# Editing a nanobody against Campylobacter ribosome silencing factor

The starting design is a 125-residue nanobody (VHH) directed at ribosome silencing factor from Campylobacter. All the structures and outcomes described here come from model predictions, and none from experiment.

Target sequence: MSRNEEIIKLLDEKKAENVELISLKGSEYFVDEVIIATMISSKQSIALIEDIKELIKKHNSKVYYEECADEWSVLDLGDCLIHLMSSAYRDRYQIEKFLLEFKR

Starting nanobody: QVQLVESGGGSVQAGGSLRLSCAASGYTSSLQAMGWFRQAPGKEREGVAALLTGTGSTYYADSVKGRFTVSLDNAKNTVYLQMNSLKPEDTALYYCAASGSRAAVLLTEVLWKYWGQGTQVTVSA

Folding the sequences together gives this model.
């Protein structure tokens, strides 16, 4: 199972909602894949980030940037970005729409 | 800490061009994205263009694609916005912005940490 498949499985197991993986391979976007999940609370996001970091270590991968904030947290894995967003922010910013423009 | 100073604003007739500059100073090595936002009177501030400092990759709002070009002079830590084929609806206060996150290229205001004071662009019919 790939690193990103395990991350998605972890998010599902930890009750993150609306987990999406968007492949941008072959596009002009700067990462190959983007994972987006809806978090129930900022506390859930903090715990999930720690669990994801442990999983990243097991895959001999590196976290290049992290930002943990109440409504929108980001992990940058180099070839993948992970967005953990509240439902309010996910609805307001609809970043999937922006990313899908690159798949054309 | 990072400071951003915009310049190059002014008045121009529709169809004209302007070039905005934004000089960054302070701890600029932490920056991963630089870009431009704008706010017209009575409207919310919106993203215009973003550039990744590491690769030079650029991202644009649909309303300015093909007309505006963002670029970076790494030696001067200066980002530019070349604005061509200007329209009256481009009239706004233009802000330079910067972020430590590559995710900022989504042009969502909340992901940008550092902001300049703004420079006014006025396009008359």
């Amino acid at each position: 199972m790939s690193r990103n498949e395990e991350i998605i499985k972890l998010l599902d197991e930890k009750k993150a909602e609306n987990v999406e993986l968007i492949s941008l391979k072959g596009s002009e976007y700067f990462v190959d894949e983007v994972i987006i999940a809806t978090m129930i609370s900022s506390k859930q996001s903090i715990a999930l980030i720690e669990d994801i970091k442990e999983l990243i270590k097991k895959h001999n991968s590196k976290v290049y940037y992290e930002e943990c904030a109440d409504e929108w947290s980001v992990l940058d894995l180099g070839d993948c970005l992970i967005h953990l967003m509240s439902s309010a922010y996910r609805d307001r910013y609809q970043i999937e729409k922006f990313l899908l423009e690159f798949k054309r | 800490q990072v400071q951003l100073v915009e310049s190059g604003g002014g008045s121009v007739q529709a169809g004209g061009s302007l070039r905005l500059s934004c000089a960054a100073s302070g701890y600029t090595s932490s920056l991963q994205a630089m870009g431009w936002f704008r706010q017209a009177p009575g409207k919310e501030r919106e993203g215009v263009a973003a550039l990744l400092t590491g690769t030079g990759s650029t991202y644009y709002a649909d309303s300015v694609k093909g007309r505006f070009t963002v670029s970076l002079d790494n030696a001067k830590n200066t980002v530019y916005l070349q604005m061509n084929s200007l329209k009256p609806e481009d009239t706004a206060l233009y802000y330079c912005a910067a972020s430590g996150s590559r995710a900022a290229v989504l042009l969502t205001e909340v992901l940008w940490k550092y902001w300049g004071q703004g420079t006014q662009v006025t396009v008359s019919a």

Residues are numbered sequentially along each chain, without an antibody numbering scheme.

Most of the starting contacts come from the nanobody's CDR3. Its Ser101 and Ala103 rest on the target's strand residues Tyr65 and Val74. Its Arg102 lies against target Phe30, forms a salt bridge with Asp76 and hydrogen-bonds to the backbone of Gly78. Binder Val105 meets the target's loop residues Tyr29 and Phe30, while Leu106 reaches target Trp72, Ile95, Phe98 and Leu99. Binder Thr108, Val110 and Leu111 gather around target Trp72, the first two also touching Tyr93. From CDR2, Leu52 contacts target Phe30, and Tyr59 contacts target Tyr29 and Phe102.

Each variant carries one edit to the nanobody and is compared with the incumbent, the best design up to that point.

## L52F

What happens when Leu52 in CDR2 becomes phenylalanine?

Result: Predicted affinity falls sharply, and the starting design remains the incumbent. The new ring touches target Phe30, as leucine did, but its neighbours rearrange. Binder Val105 loses Phe30, Tyr59 loses Tyr29 and Leu106 loses Leu99. New contacts, including those of Tyr59 and Val105 with target Phe98, evidently do not compensate. The ring may be too bulky for this spot.

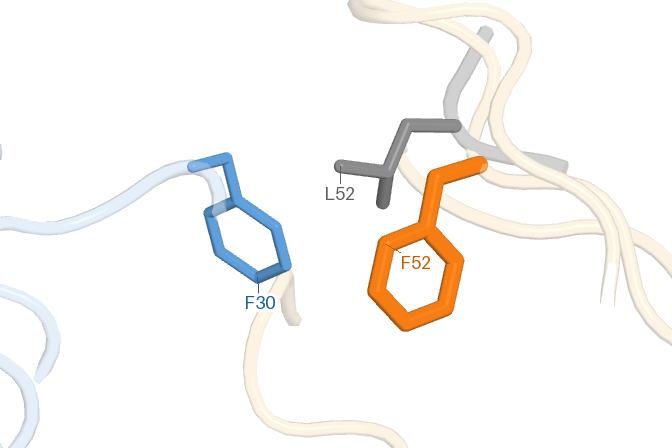
L52F beside target Phe30, with the old side chain in gray, the new one in orange and the target in blue. In every panel, a dashed line is a polar contact in that particular model; some don't hold up in repeat predictions, and the text doesn't count them.

## G100R

How does the design respond to arginine in place of Gly100 in CDR3?

Result: This variant is predicted to bind better and becomes the incumbent. Glycine only grazes target Tyr65, whereas arginine lies against it, and binder Val110 gains a contact with target Tyr89. Arginine's long chain and flat charged tip are well suited to aromatic rings, which may explain the gain.

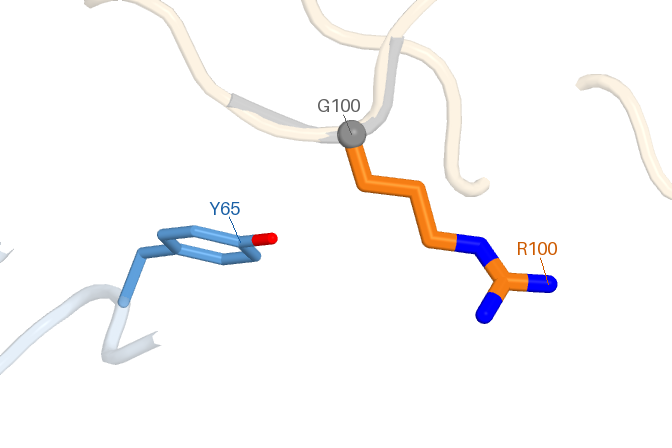
G100R shown with target Tyr65.

## L52D

What does aspartate do at position 52 of CDR2?

Result: The variant scores far below the incumbent and is dropped. The model cannot place the nanobody reliably, so there are no new contacts to compare. Leucine offers target Phe30 a nonpolar surface, and a short, charged side chain is probably a poor substitute.

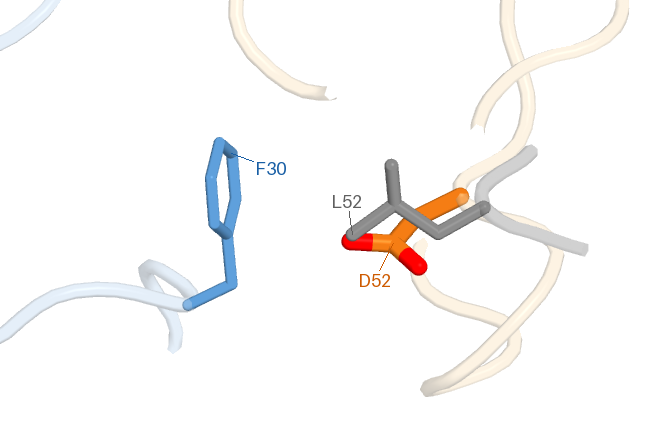
L52D shown with target Phe30.

## A103R

How does arginine fare in place of Ala103 in CDR3?

Result: Predicted binding is much worse, and alanine stays. Arginine keeps the contact with target Val74, adds His83 and forms a salt bridge with Glu67. However, binder Arg100 comes away from target Tyr65, and a salt bridge that the incumbent makes between framework Glu44 and target Arg92 disappears. Accommodating the long side chain seems to cost more than its new contacts return.

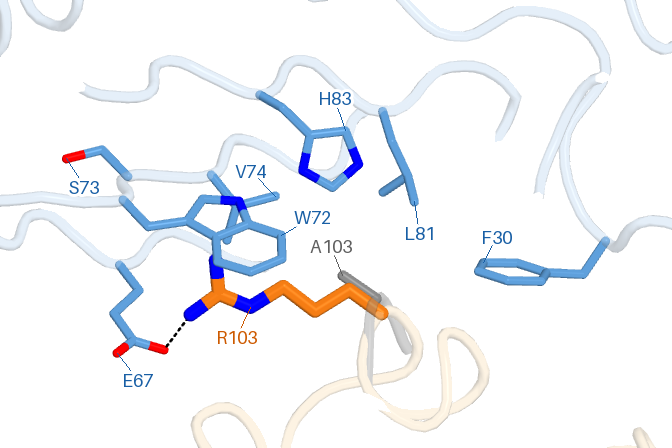
A103R among target residues including Glu67, Val74 and His83.

## L111I

Does it matter whether CDR3 position 111 holds leucine or isoleucine?

Result: With isoleucine, predicted affinity falls, so the incumbent stands. Both side chains touch target Trp72, and the contacts do not explain the difference. Isoleucine branches closer to the backbone and may fit the ring less comfortably.

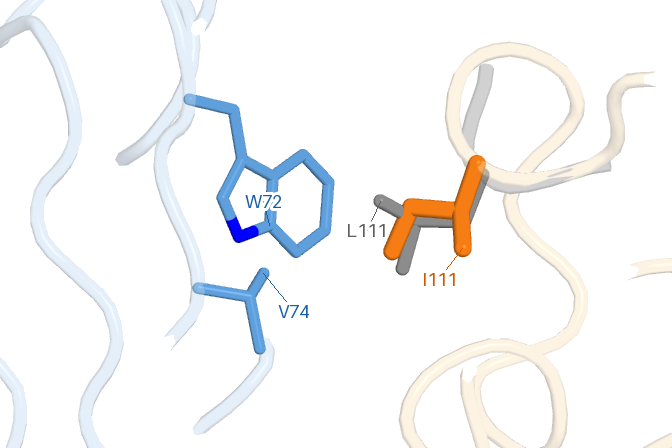
L111I shown with target Trp72 and Val74.

## T108M

What follows from replacing Thr108 in CDR3 with methionine?

Result: The variant scores about level with the incumbent and is not adopted. Methionine retains target Trp72 and Tyr93 and extends to Ile95. Meanwhile, binder Glu44 loses its salt bridge with target Arg92, and Val110 loses Tyr89. The gain and the losses may roughly cancel.

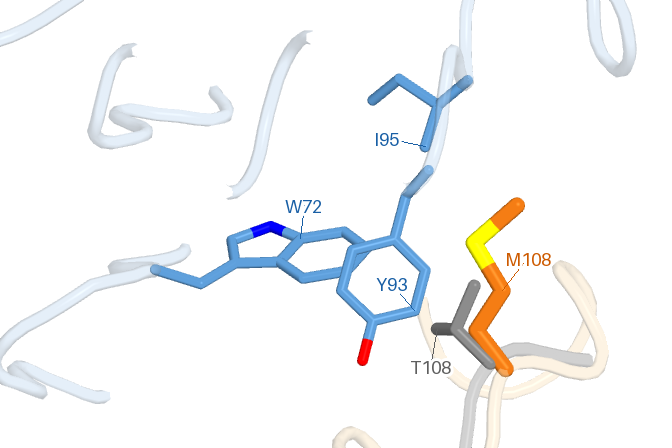
T108M shown with target Trp72, Tyr93 and Ile95.

## R102I

What is the effect of isoleucine in place of Arg102 in CDR3?

Result: Predicted affinity falls steeply, and arginine is kept. The nanobody adopts a different pose, with isoleucine against target Tyr29, Phe98, Leu99 and Phe102. A hydrocarbon side chain can reproduce neither the salt bridge to target Asp76 nor the hydrogen bond to Gly78, suggesting that these links help hold the original pose.

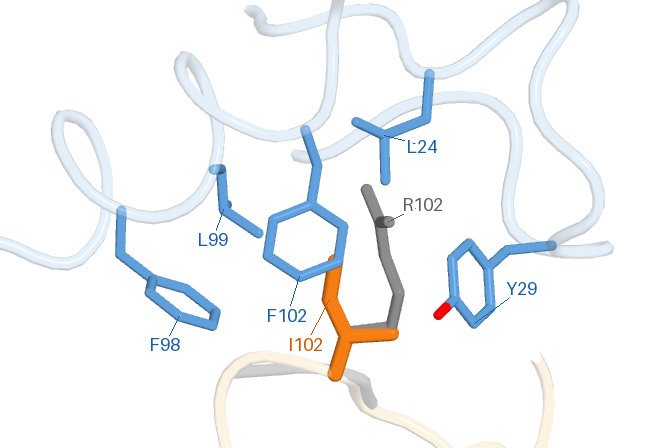
R102I with the old binder laid onto the new pose, near target Leu24, Tyr29, Phe98, Leu99 and Phe102.

## V110P

How does proline compare with Val110 in CDR3?

Result: It scores above the incumbent, and V110P is carried forward alongside G100R. Proline touches the same target residues as valine, namely Trp72, Tyr89 and Tyr93, while binder Leu106 loses Trp72. The contacts alone do not account for the improvement. Proline may steady the loop, and its ring often sits well against aromatic side chains.

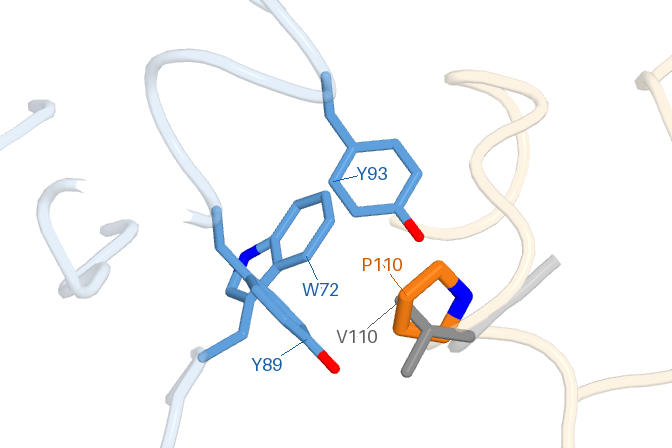
V110P shown with target Trp72, Tyr89 and Tyr93.

## R102Q

What happens with glutamine at position 102 of CDR3?

Result: The variant is predicted to bind far worse and is set aside. Glutamine still touches target Phe30 and hydrogen-bonds to Asp76, and binder Lys113 gains a contact with target Glu67. The salt bridge and the bond to the Gly78 backbone are both gone, however. A neutral hydrogen bond appears to be a weak replacement for them.

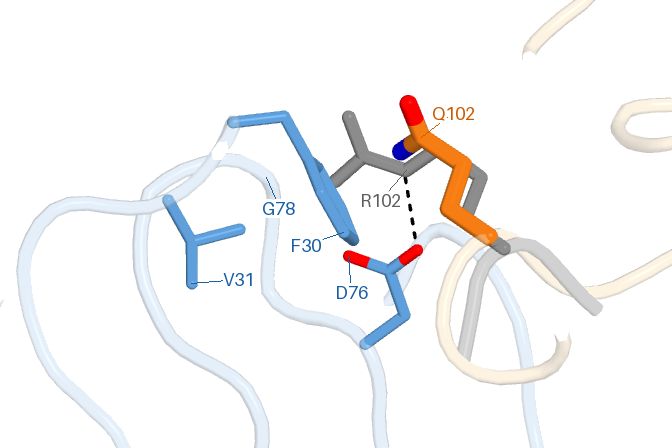
R102Q shown with target Phe30, Val31, Asp76 and Gly78.

## L52F with Arg100 and Pro110 present

How does phenylalanine at position 52 behave in the present incumbent?

Result: Predicted affinity again falls a long way, and leucine remains. The ring contacts target Phe30, but binder Val105 loses both Tyr29 and Phe30, and Tyr59 loses Tyr29. Binder Val105 and Leu107 gain target Phe98, and Ala103 gains Val74. In both backgrounds, the larger residue seems to push its neighbours off the same target loop.

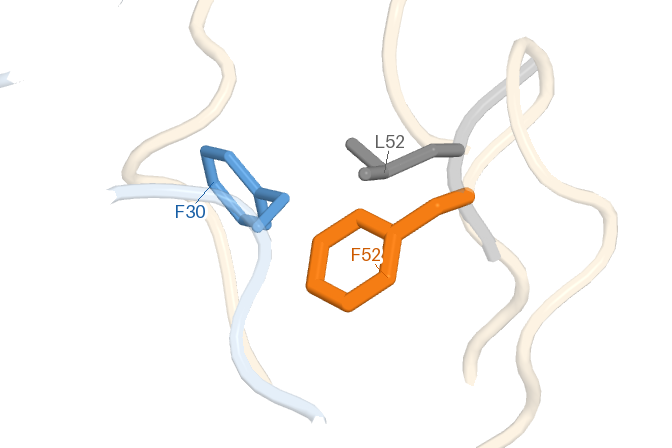
L52F in this background, shown with target Phe30.

## R102F

What comes of exchanging Arg102 in CDR3 for phenylalanine?

Result: This variant scores far below the incumbent, which is retained. No dependable pose emerges, so any explanation rests on chemistry. Phenylalanine could in principle lie against target Phe30, but it has no charge for Asp76 and no side-chain hydrogen bond donor for Gly78.

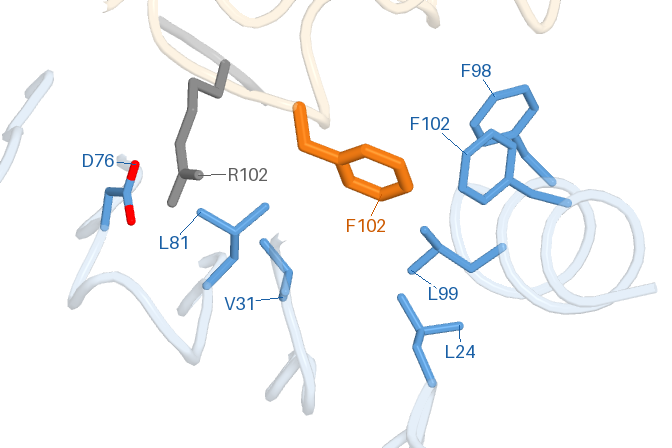
R102F shown with target residues including Val31, Asp76, Leu81 and Phe98.

## R102K

How does lysine compare with arginine at position 102 of CDR3?

Result: Predicted binding is worse, though by less than with isoleucine, glutamine or phenylalanine, and arginine stays. Lysine keeps the contact with target Phe30 but bonds to neither Asp76 nor Gly78. Its positive charge may soften the loss, while arginine's broad guanidinium group seems necessary to reach both partners at once.

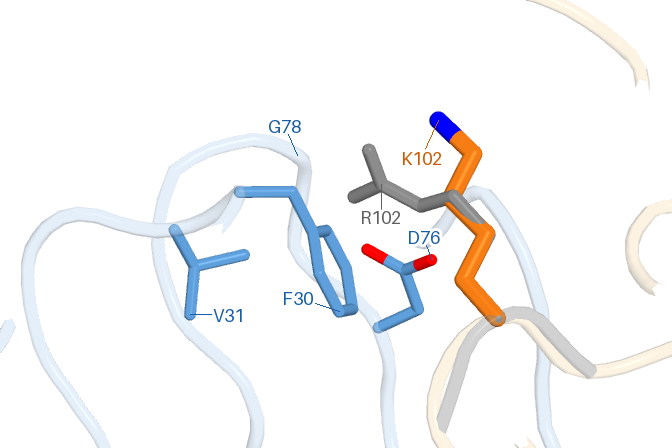
R102K shown with target Phe30, Val31, Asp76 and Gly78.

## L106F

What does phenylalanine do in place of Leu106 in CDR3?

Result: Predicted affinity falls, and the edit is discarded. The ring keeps target Ile95, Phe98 and Leu99 and adds Tyr29 and His83, so no lost contact explains the outcome. A rigid ring may simply fit this hydrophobic patch less well than leucine, despite touching more of it.

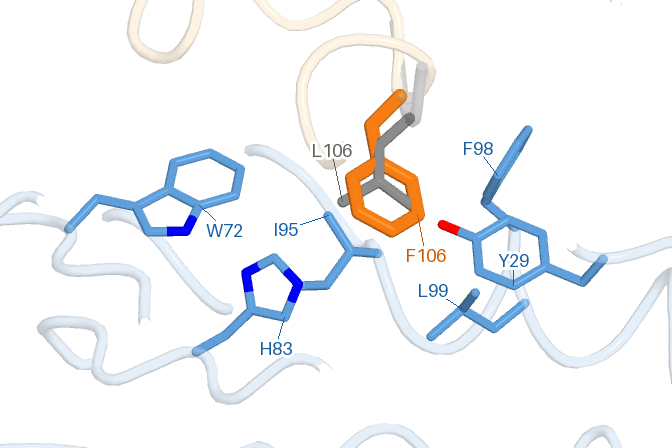
L106F among target Tyr29, Trp72, His83, Ile95, Phe98 and Leu99.

## R102N

How does the design fare with asparagine at position 102 of CDR3?

Result: It scores well below the incumbent, a large loss that leaves arginine in place. Like glutamine, asparagine touches target Phe30 and hydrogen-bonds to Asp76, but lacks the salt bridge and the link to Gly78. Binder Leu106 gains target Tyr29, apparently too little to make up for the missing charge and reach.

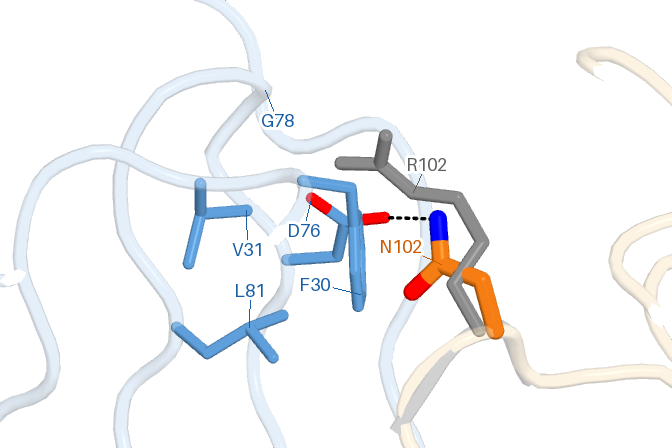
R102N shown with target Phe30, Val31, Asp76, Gly78 and Leu81.

## V105M

What changes when Val105 in CDR3 becomes methionine?

Result: The variant is predicted to bind worse, so valine is retained. Methionine keeps target Phe30 but loses Tyr29, as does binder Tyr59. Binder Leu106 trades target Ile95 for Tyr29 and Phe102, and Ala103 gains Val74. The longer side chain seems to unsettle an arrangement that compact valine allows.

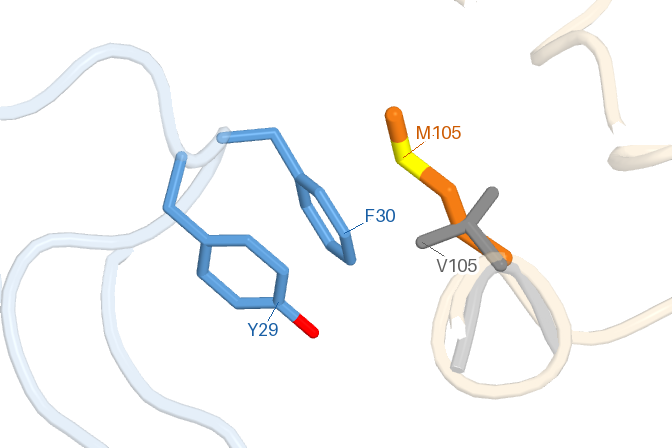
V105M shown with target Tyr29 and Phe30.

## S101N

What is the effect of asparagine in place of Ser101 in CDR3?

Result: Predicted affinity rises, and this variant becomes the incumbent. Asparagine preserves serine's contact with target Tyr65 and adds a hydrogen bond to Glu67. Its amide reaches farther than serine's hydroxyl, and the added bond is a plausible source of the gain.

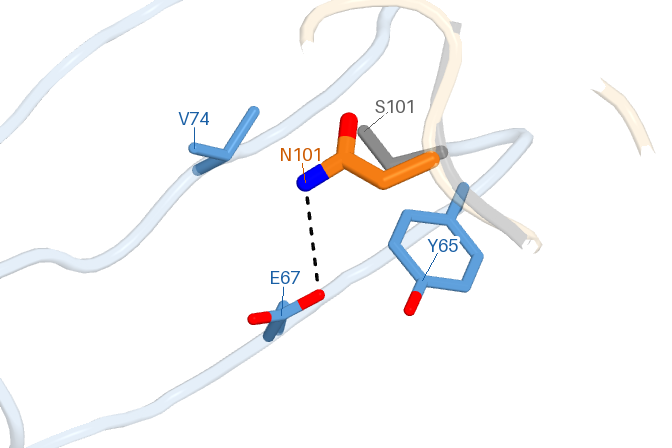
S101N shown with target Tyr65, Glu67 and Val74.

## The resulting design

The best design overall combines G100R, V110P and S101N. It is predicted to bind far better than the start, and its interface is modelled with confidence.

Final nanobody: QVQLVESGGGSVQAGGSLRLSCAASGYTSSLQAMGWFRQAPGKEREGVAALLTGTGSTYYADSVKGRFTVSLDNAKNTVYLQMNSLKPEDTALYYCAASRNRAAVLLTEPLWKYWGQGTQVTVSA

Salt bridges also join binder Glu44 to target Arg92, binder Lys65 to target Glu101, and binder Lys113 to target Glu67. Binder Asp62 lies near the like-charged target Glu101, a possible repulsion that no variant tests.

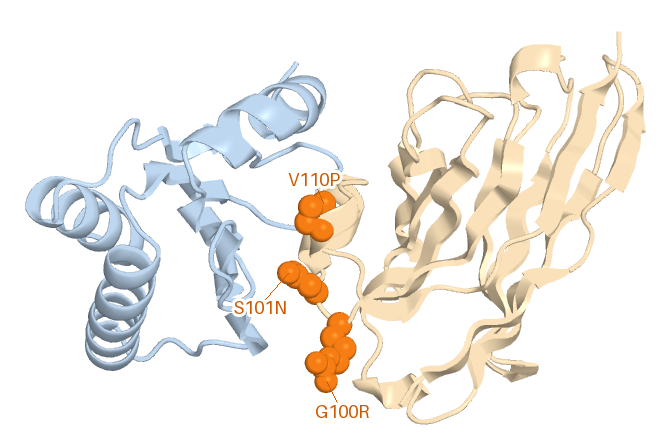
The whole final complex, with the target in pale blue, the binder in pale orange and the side chains that differ from the start as orange spheres.

## What this target wants from a binder

The predictions favor arginine at binder position 102, where one side chain engages target Phe30, Asp76 and the Gly78 backbone. Lysine scores below it, and every uncharged replacement tried scores far below.

Around the target's Tyr29 and Phe30 loop and the nearby Ile95, Phe98 and Leu99, they favor modestly sized aliphatic residues: binder Leu52, Val105 and Leu106. Near target Trp72, Tyr89 and Tyr93, they prefer proline at binder position 110 and leucine at 111, while 108 accepts threonine or methionine. By target Tyr65 and Glu67, they favor binder Arg100 against the ring and Asn101 as a hydrogen bond donor.

The predictions argue against extra bulk at binder positions 52, 105 and 106, aspartate at 52 and arginine at 103. On this surface, an added contact is no guarantee of better predicted binding, especially when it displaces the contacts around it.